# A minibinder on the helices and strands of an EthD domain

The surface covered here belongs to an EthD domain-containing protein from Actinomycetes. It combines helices, nearby strands and connecting loops, with leucines and methionines lying among polar and charged side chains. The binder is a helical protein of 85 residues. All structures and binding outcomes below are computed, and none is measured.

Target sequence: MSSTPDKISVVVFLKRKPGTTKEEFAEYYNSVHAKMAEALFGHLYESYTRNLVRTSGALASAVPDGAAAEGDDLYDAITVITFANREALAEMQRLTQEPDQLKAFLDDEDKFLDRSSKIAFMCDQYVSAPVTR

Starting binder: SSAFNKIKEIRKKTKDPKELFEEVKKFLKEANPNKEEQKILLRELAELYKHGDALLALISVVIMLDRAEDPEVYEMAMEVFPLMI

Folding the sequences together gives this model.
Amino acid sequence: MSSTPDKISVVVFLKRKPGTTKEEFAEYYNSVHAKMAEALFGHLYESYTRNLVRTSGALASAVPDGAAAEGDDLYDAITVITFANREALAEMQRLTQEPDQLKAFLDDEDKFLDRSSKIAFMCDQYVSAPVTR
Amino acid sequence: SSAFNKIKEIRKKTKDPKELFEEVKKFLKEANPNKEEQKILLRELAELYKHGDALLALISVVIMLDRAEDPEVYEMAMEVFPLMI
Repeated sequence: MSSTPDKISVVVFLKRKPGTTKEEFAEYYNSVHAKMAEALFGHLYESYTRNLVRTSGALASAVPDGAAAEGDDLYDAITVITFANREALAEMQRLTQEPDQLKAFLDDEDKFLDRSSKIAFMCDQYVSAPVTR
Repeated sequence: SSAFNKIKEIRKKTKDPKELFEEVKKFLKEANPNKEEQKILLRELAELYKHGDALLALISVVIMLDRAEDPEVYEMAMEVFPLMI
């Protein structure tokens, strides 16, 4: 059996909209925006993972010079969307040629995130086989 | 760039998202920017998404992806598009 086919992931770094709490951001992202994205594109991706960056008292106390307090470089979420291959990603691109849907999606983003801080990467994803025991 | 300025002019005159899409598509077909012009435009659109008119930027990138014939332009557009999803 040949090696596992390469997977494509899009990795997105997000900051919450100024003036909102991490809790408000997480609630809106998971309960509203993610549901919109799942409805529109859920049939095209293999997984849609929203990783909410944790800030804990134990870790915050271990980070000198207010790294836990320095918000300019800290992201609130790291989202990974995984596609089986480039063809699946290209199909998502073709489906976004509906202008009213594009506007609705962008308007929804404006409700909870800081677009100017958004960073995204196209990634080649490698997954280790599970350890056999 | 000249293409970028003209696309922004179209936006000033067009409020409806469907009409905007068709007008930008029509402009890009007529202008038929070369490889270097397309690469410059993609950089300008990435900036526009973050700091300005996200709808215009996304519509324009989607149209450019659909029109891309040069592999380098296609790959660059595919590097920009994830920013907008």

Each variant is made from the template, the best design so far, and compared with it. Mutations are always in the binder.

## The loop before helix 2

Q: What does Asp16→Glu do in this binder loop?

A: Predicted binding is essentially unchanged. Asp16 lies near the target's Asp100, another negative charge, while the longer glutamate has no lasting target contact. Separating like charges brings no evident benefit here, and the template stays.

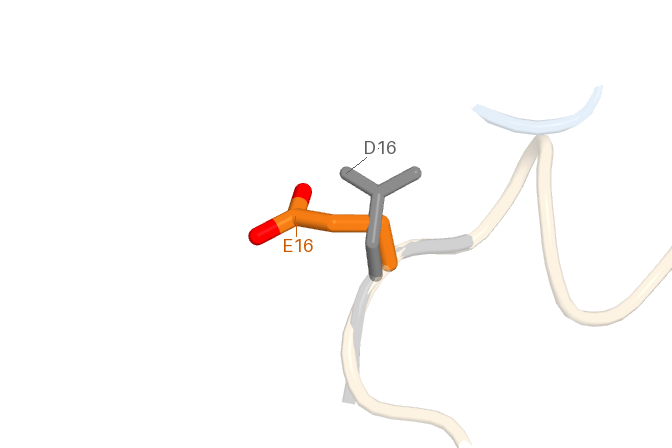
Asp16→Glu, with the old side chain gray and the new one orange; target residues would be blue, but none is near enough to draw. Each close-up shows one of several predicted models, with close polar atoms joined by dashes; the description keeps to bonds found in a majority of the models.

Q: How does Thr14→Val, in the same loop, fare?

A: It performs about like the template in silico and is not kept. The mutation trades a hydroxyl for a methyl, but neither side chain holds a target contact. A hydrogen bond appears elsewhere, from binder Asp66 to target Gln97, without changing the outcome.

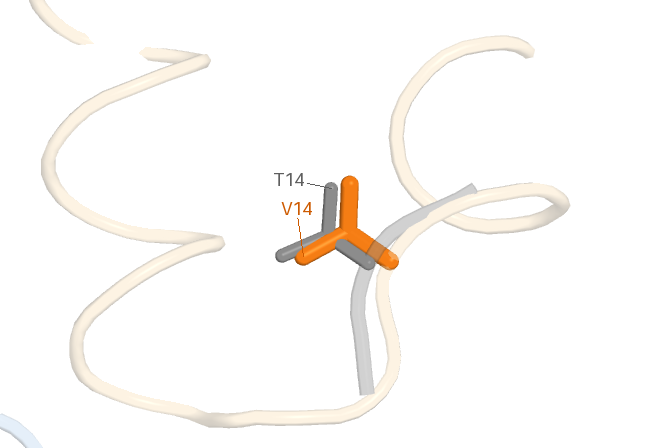
Thr14→Val, with no target residue close enough to show.

## Across the target's helical face

Q: What follows from Glu75→Ser/Phe81→Met, both in helix 5?

A: This variant is expected to be a weaker binder. Serine gives up Glu75's salt bridge to target Arg86, while methionine rests against target Gln93 as phenylalanine did. Other contacts shift too, and binder Val62 loses its backbone hydrogen bond to Gln93. The missing charge pair is a plausible cause, but the two mutations cannot be separated.

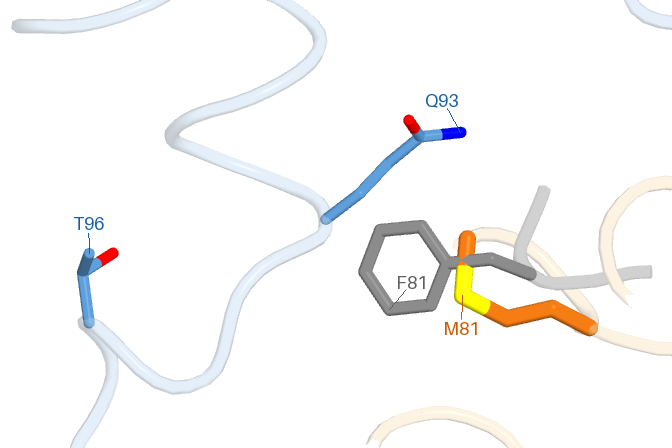
Phe81→Met beside target Gln93 and Thr96.

Q: What about Ala54→Val in helix 4?

A: Predicted binding is sharply reduced. Valine meets the same target residues as alanine, Leu106 and Arg115, but farther off, binder Pro17 loses target Lys103 and binder Lys18 loses its salt bridge to target Asp100. A branched side chain may be too bulky here, shifting the whole binder, and new contacts with target Met92 and Thr96 do not compensate.

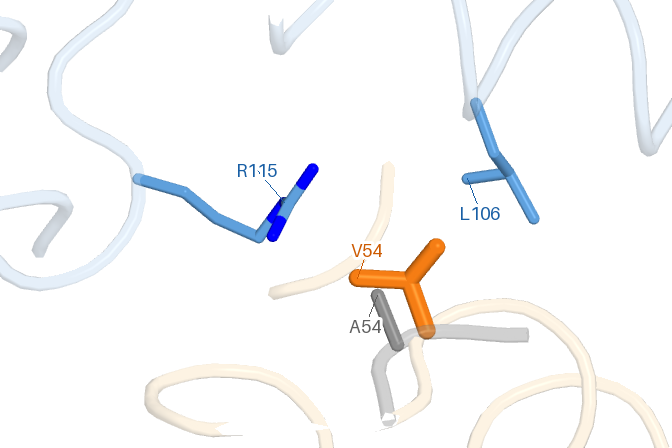
Ala54→Val beside target Leu106 and Arg115.

Q: How does Asp16→Glu/Phe21→Lys, in the loop and helix 2, compare?

A: It outperforms the template in silico and replaces it. Phe21 lay against target Gln97 and Pro99. Lysine keeps the proline contact and hydrogen-bonds to both the side chain and backbone of Gln97, though binder Val62 loses its bond to target Gln93. Since Asp16→Glu alone made little difference, lysine probably supplies the gain: its hydrocarbon stem suits proline, and its amino group suits the polar loop.

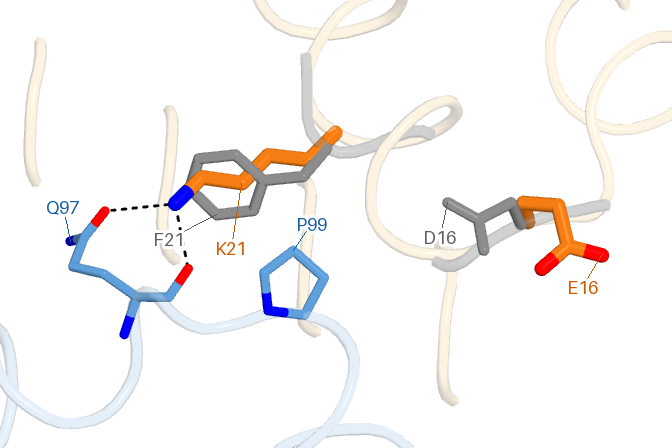
Asp16→Glu/Phe21→Lys, with target Gln97 and Pro99.

Q: What happens with Leu58→Tyr in helix 4?

A: Predicted binding is reduced. Tyrosine keeps leucine's contacts with target Leu102 and Leu106 and also reaches target Thr96. Binder Tyr49 and Gly52 gain backbone hydrogen bonds to target Arg115, but the bond from binder Lys21 to the Gln97 side chain goes, as does binder Leu65's contact with target Gln93. The larger ring may disturb the neighboring fit.

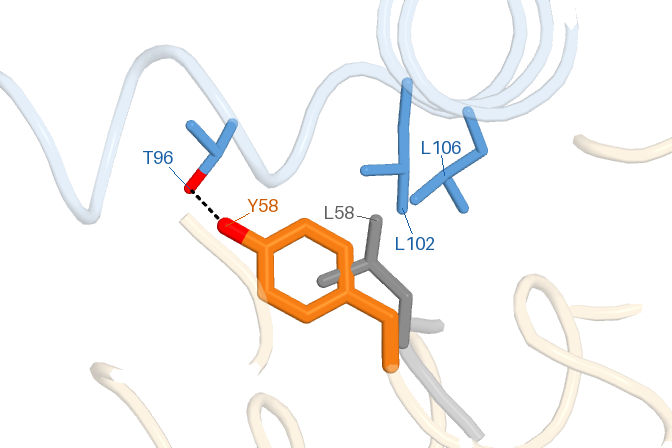
Leu58→Tyr among target Thr96, Leu102 and Leu106.

Q: And Pro82→Leu in helix 5?

A: The variant is expected to be a stronger binder and becomes the template. Proline touches Val10 and Met122 on the target's strands; leucine keeps both and adds target Leu89. It probably fills this hydrophobic patch better, and removing proline may also steady the helix. Elsewhere, binder Lys18 gains a salt bridge to target Glu98, binder Tyr74 hydrogen-bonds to target Gln93, and binder Glu79 meets Met122.

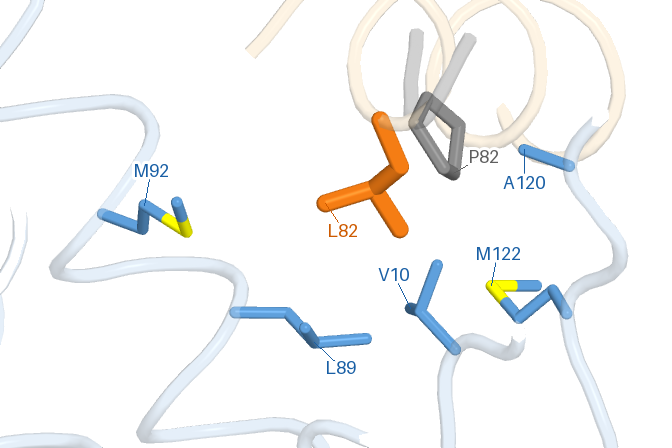
Pro82→Leu among target Val10, Leu89, Met92, Ala120 and Met122.

## Helix 4 and its surroundings

Q: Where does Asp66→Trp/Glu75→Ser, in helices 4 and 5, lead?

A: It underperforms in silico. In the template, Asp66 hydrogen-bonds to target Gln93 and Gln97, whereas tryptophan only grazes Gln93. Serine again forfeits the salt bridge to target Arg86, and the recently gained links from binder Lys18 and Tyr74 disappear. Lost polar pairing probably explains the decline, though neither mutation can be singled out.

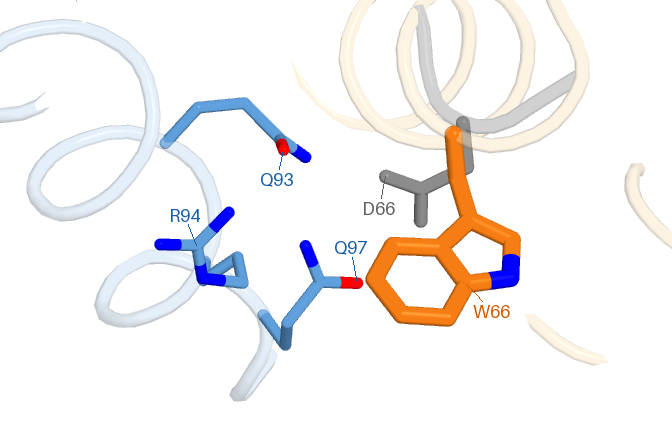
Asp66→Trp near target Gln93, Arg94 and Gln97.

Q: What is the effect of Leu55→Ala/Ile59→Val, both in helix 4?

A: A weaker binder is expected. Leu55 sits against target Lys103 and Leu106, while alanine only brushes Leu106. Valine loses Ile59's faint contact with target Pro99 and Leu102, and binder Lys50 no longer nestles against target Ser116. Together, the shorter side chains probably leave this nonpolar surface underfilled.

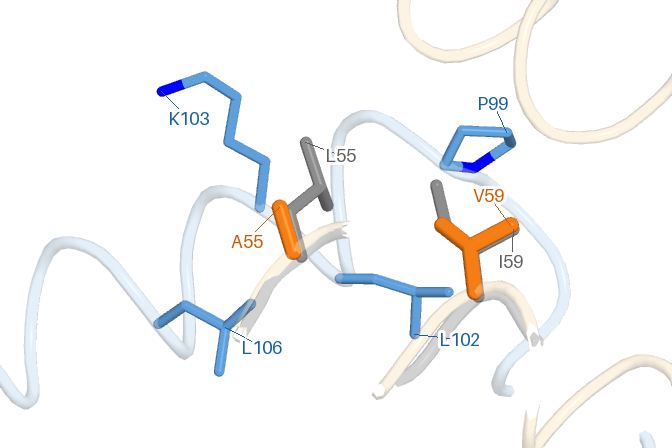
Leu55→Ala/Ile59→Val facing target Pro99, Leu102, Lys103 and Leu106.

Q: What comes of Ala54→Met/Leu55→Asp on the same helix?

A: Predicted binding is greatly reduced. Methionine keeps alanine's partners and extends to target Asp107. Aspartate forms a salt bridge with target Lys103, but gives up Leu106 and brings its negative charge close to Asp107. Binder Pro17 and Lys18 both lose target Pro99, and Lys18 loses its salt bridge to target Glu98. Crowding at position 54 would fit the valine result, but the charge at 55 could also be responsible.

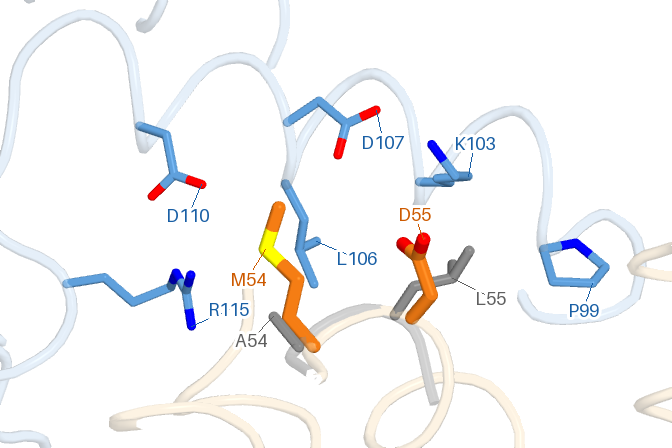
Ala54→Met/Leu55→Asp near target Lys103, Leu106, Asp107 and Arg115.

## The target's strands and the adjoining helices

Q: How does Glu79→Asn in helix 5 perform?

A: Predicted binding stays about level, so the template remains. Asparagine leans on target Met122 just as glutamate does, which suggests that this contact needs no negative charge.

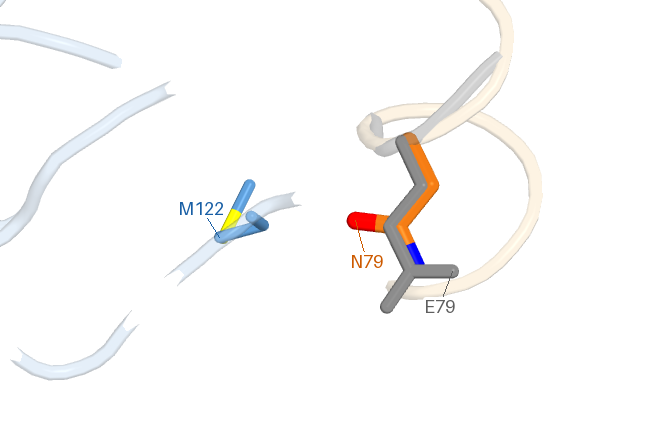
Glu79→Asn beside target Met122.

Q: What does Leu83→Met, farther along that helix, bring?

A: The variant roughly matches the template in silico and is not adopted. Leucine lies against target Lys118, Ile119 and Ala120. Methionine keeps only Ala120 of these packing partners, but the backbone hydrogen bond to Lys118 survives and may matter more.

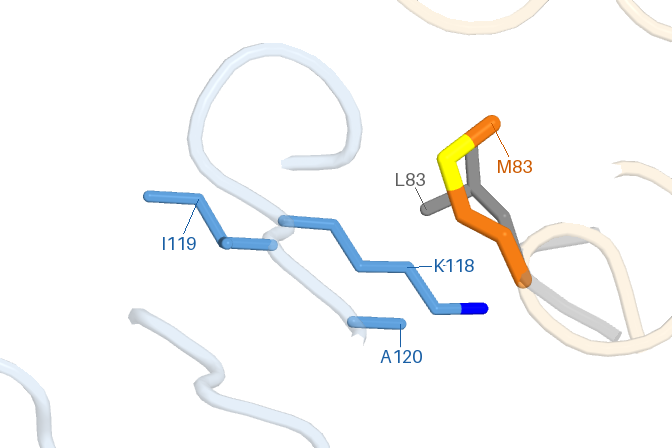
Leu83→Met with target Lys118, Ile119 and Ala120.

Q: What results from Glu75→Gln/Glu79→Ser in helix 5?

A: It is expected to bind more weakly. Glutamine has nearly glutamate's shape but no charge, and the salt bridge to target Arg86 vanishes. Serine loses the contact with target Met122. All three variants lacking Glu75 underperform in silico, which points to its charge, although each carries a second mutation.

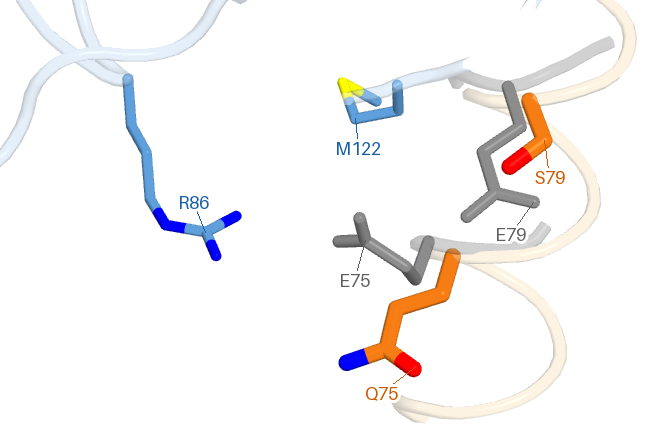
Glu75→Gln/Glu79→Ser with target Arg86 and Met122.

Q: How does Leu83→Glu compare?

A: Little change in binding is predicted, and leucine stays. Like methionine, glutamate keeps the backbone hydrogen bond to target Lys118 and the contact with target Ala120, while giving up leucine's other packing. That such different side chains are tolerated suggests this position works mainly through its backbone.

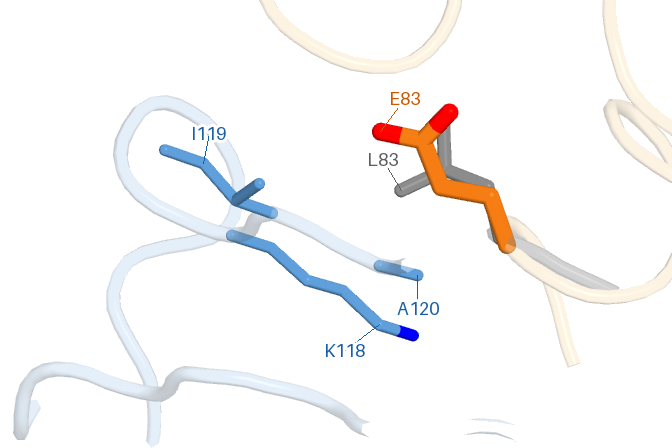
Leu83→Glu with target Lys118, Ile119 and Ala120.

Q: What happens next door with Met84→Phe?

A: This variant underperforms in silico. Methionine lightly touches target Phe105, Leu106, Glu109 and Lys118; phenylalanine instead makes a backbone hydrogen bond to Lys118. These contacts do not clearly explain the loss, though a rigid ring may fit less easily than a flexible chain.

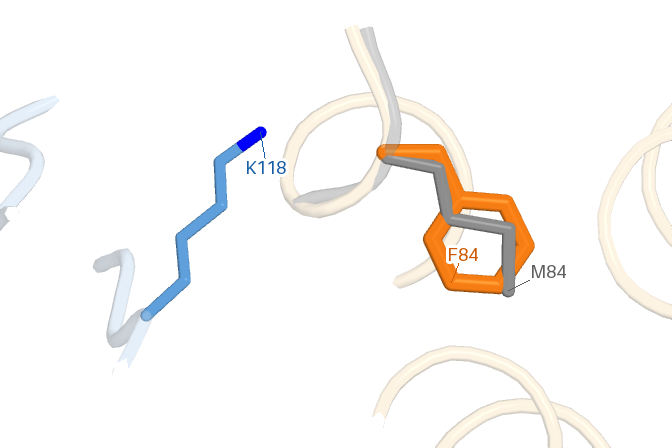
Met84→Phe beside target Lys118.

Q: What does Leu58→Ala do in helix 4?

A: Predicted binding is about the same, and the template is retained. Alanine still touches target Leu102 but loses target Leu106. Taken with the tyrosine variant, this suggests that position 58 tolerates a smaller side chain more readily than a large aromatic one.

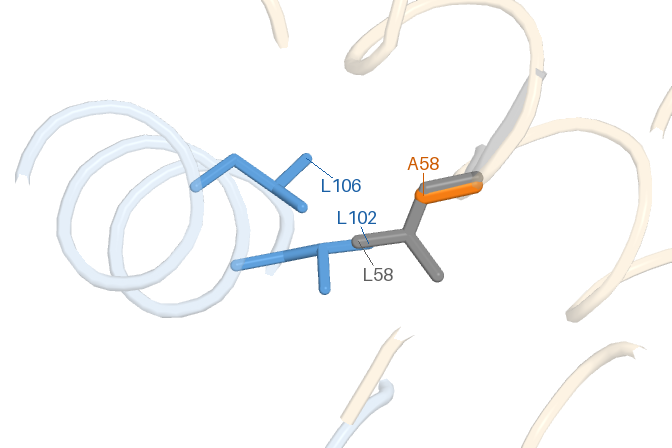
Leu58→Ala facing target Leu102 and Leu106.

## The whole interface

The best design carries Asp16→Glu/Phe21→Lys/Pro82→Leu. It is expected to be a much stronger binder than the starting design, and its interface is predicted with confidence.

Final binder: SSAFNKIKEIRKKTKEPKELKEEVKKFLKEANPNKEEQKILLRELAELYKHGDALLALISVVIMLDRAEDPEVYEMAMEVFLLMI

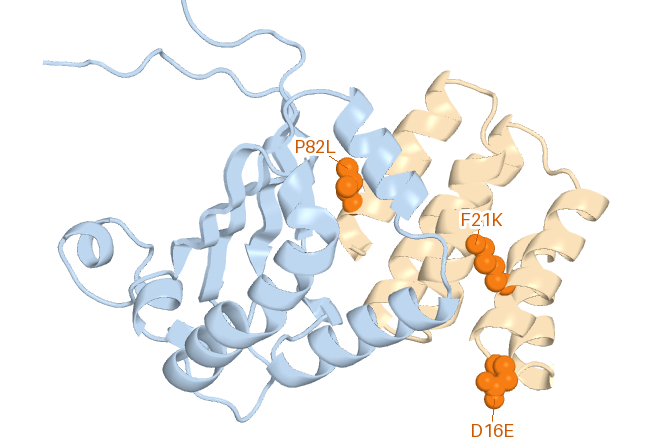
The final complex, with the target pale blue, the binder pale orange and side chains that differ from the start as orange spheres.

The predictions favor a binder that pairs hydrophobic packing with well-placed polar groups. At binder position 82 they prefer leucine to proline, against target Val10, Leu89 and Met122. At 21 they prefer lysine, which can both cover target Pro99 and hydrogen-bond to Gln97. Over the helix bearing target Leu106, they favor a small alanine at 54 beside a leucine at 55, though the evidence for 55 comes from paired mutations.

With the same caveat, they favor keeping binder Glu75 opposite target Arg86 and binder Asp66 beside target Gln93 and Gln97. Binder Tyr49 and Lys50 also hydrogen-bond to target Lys118, but are never varied. There is more freedom at 83, where the backbone bond persists, and asparagine is accepted at 79, as is alanine at 58.

What the predictions discourage is extra bulk at 54, aromatic rings at 58 and 84, and probably a negative charge at 55, near target Asp107. On this surface, a side chain that reaches more target residues can still lower predicted binding, apparently by disturbing contacts elsewhere.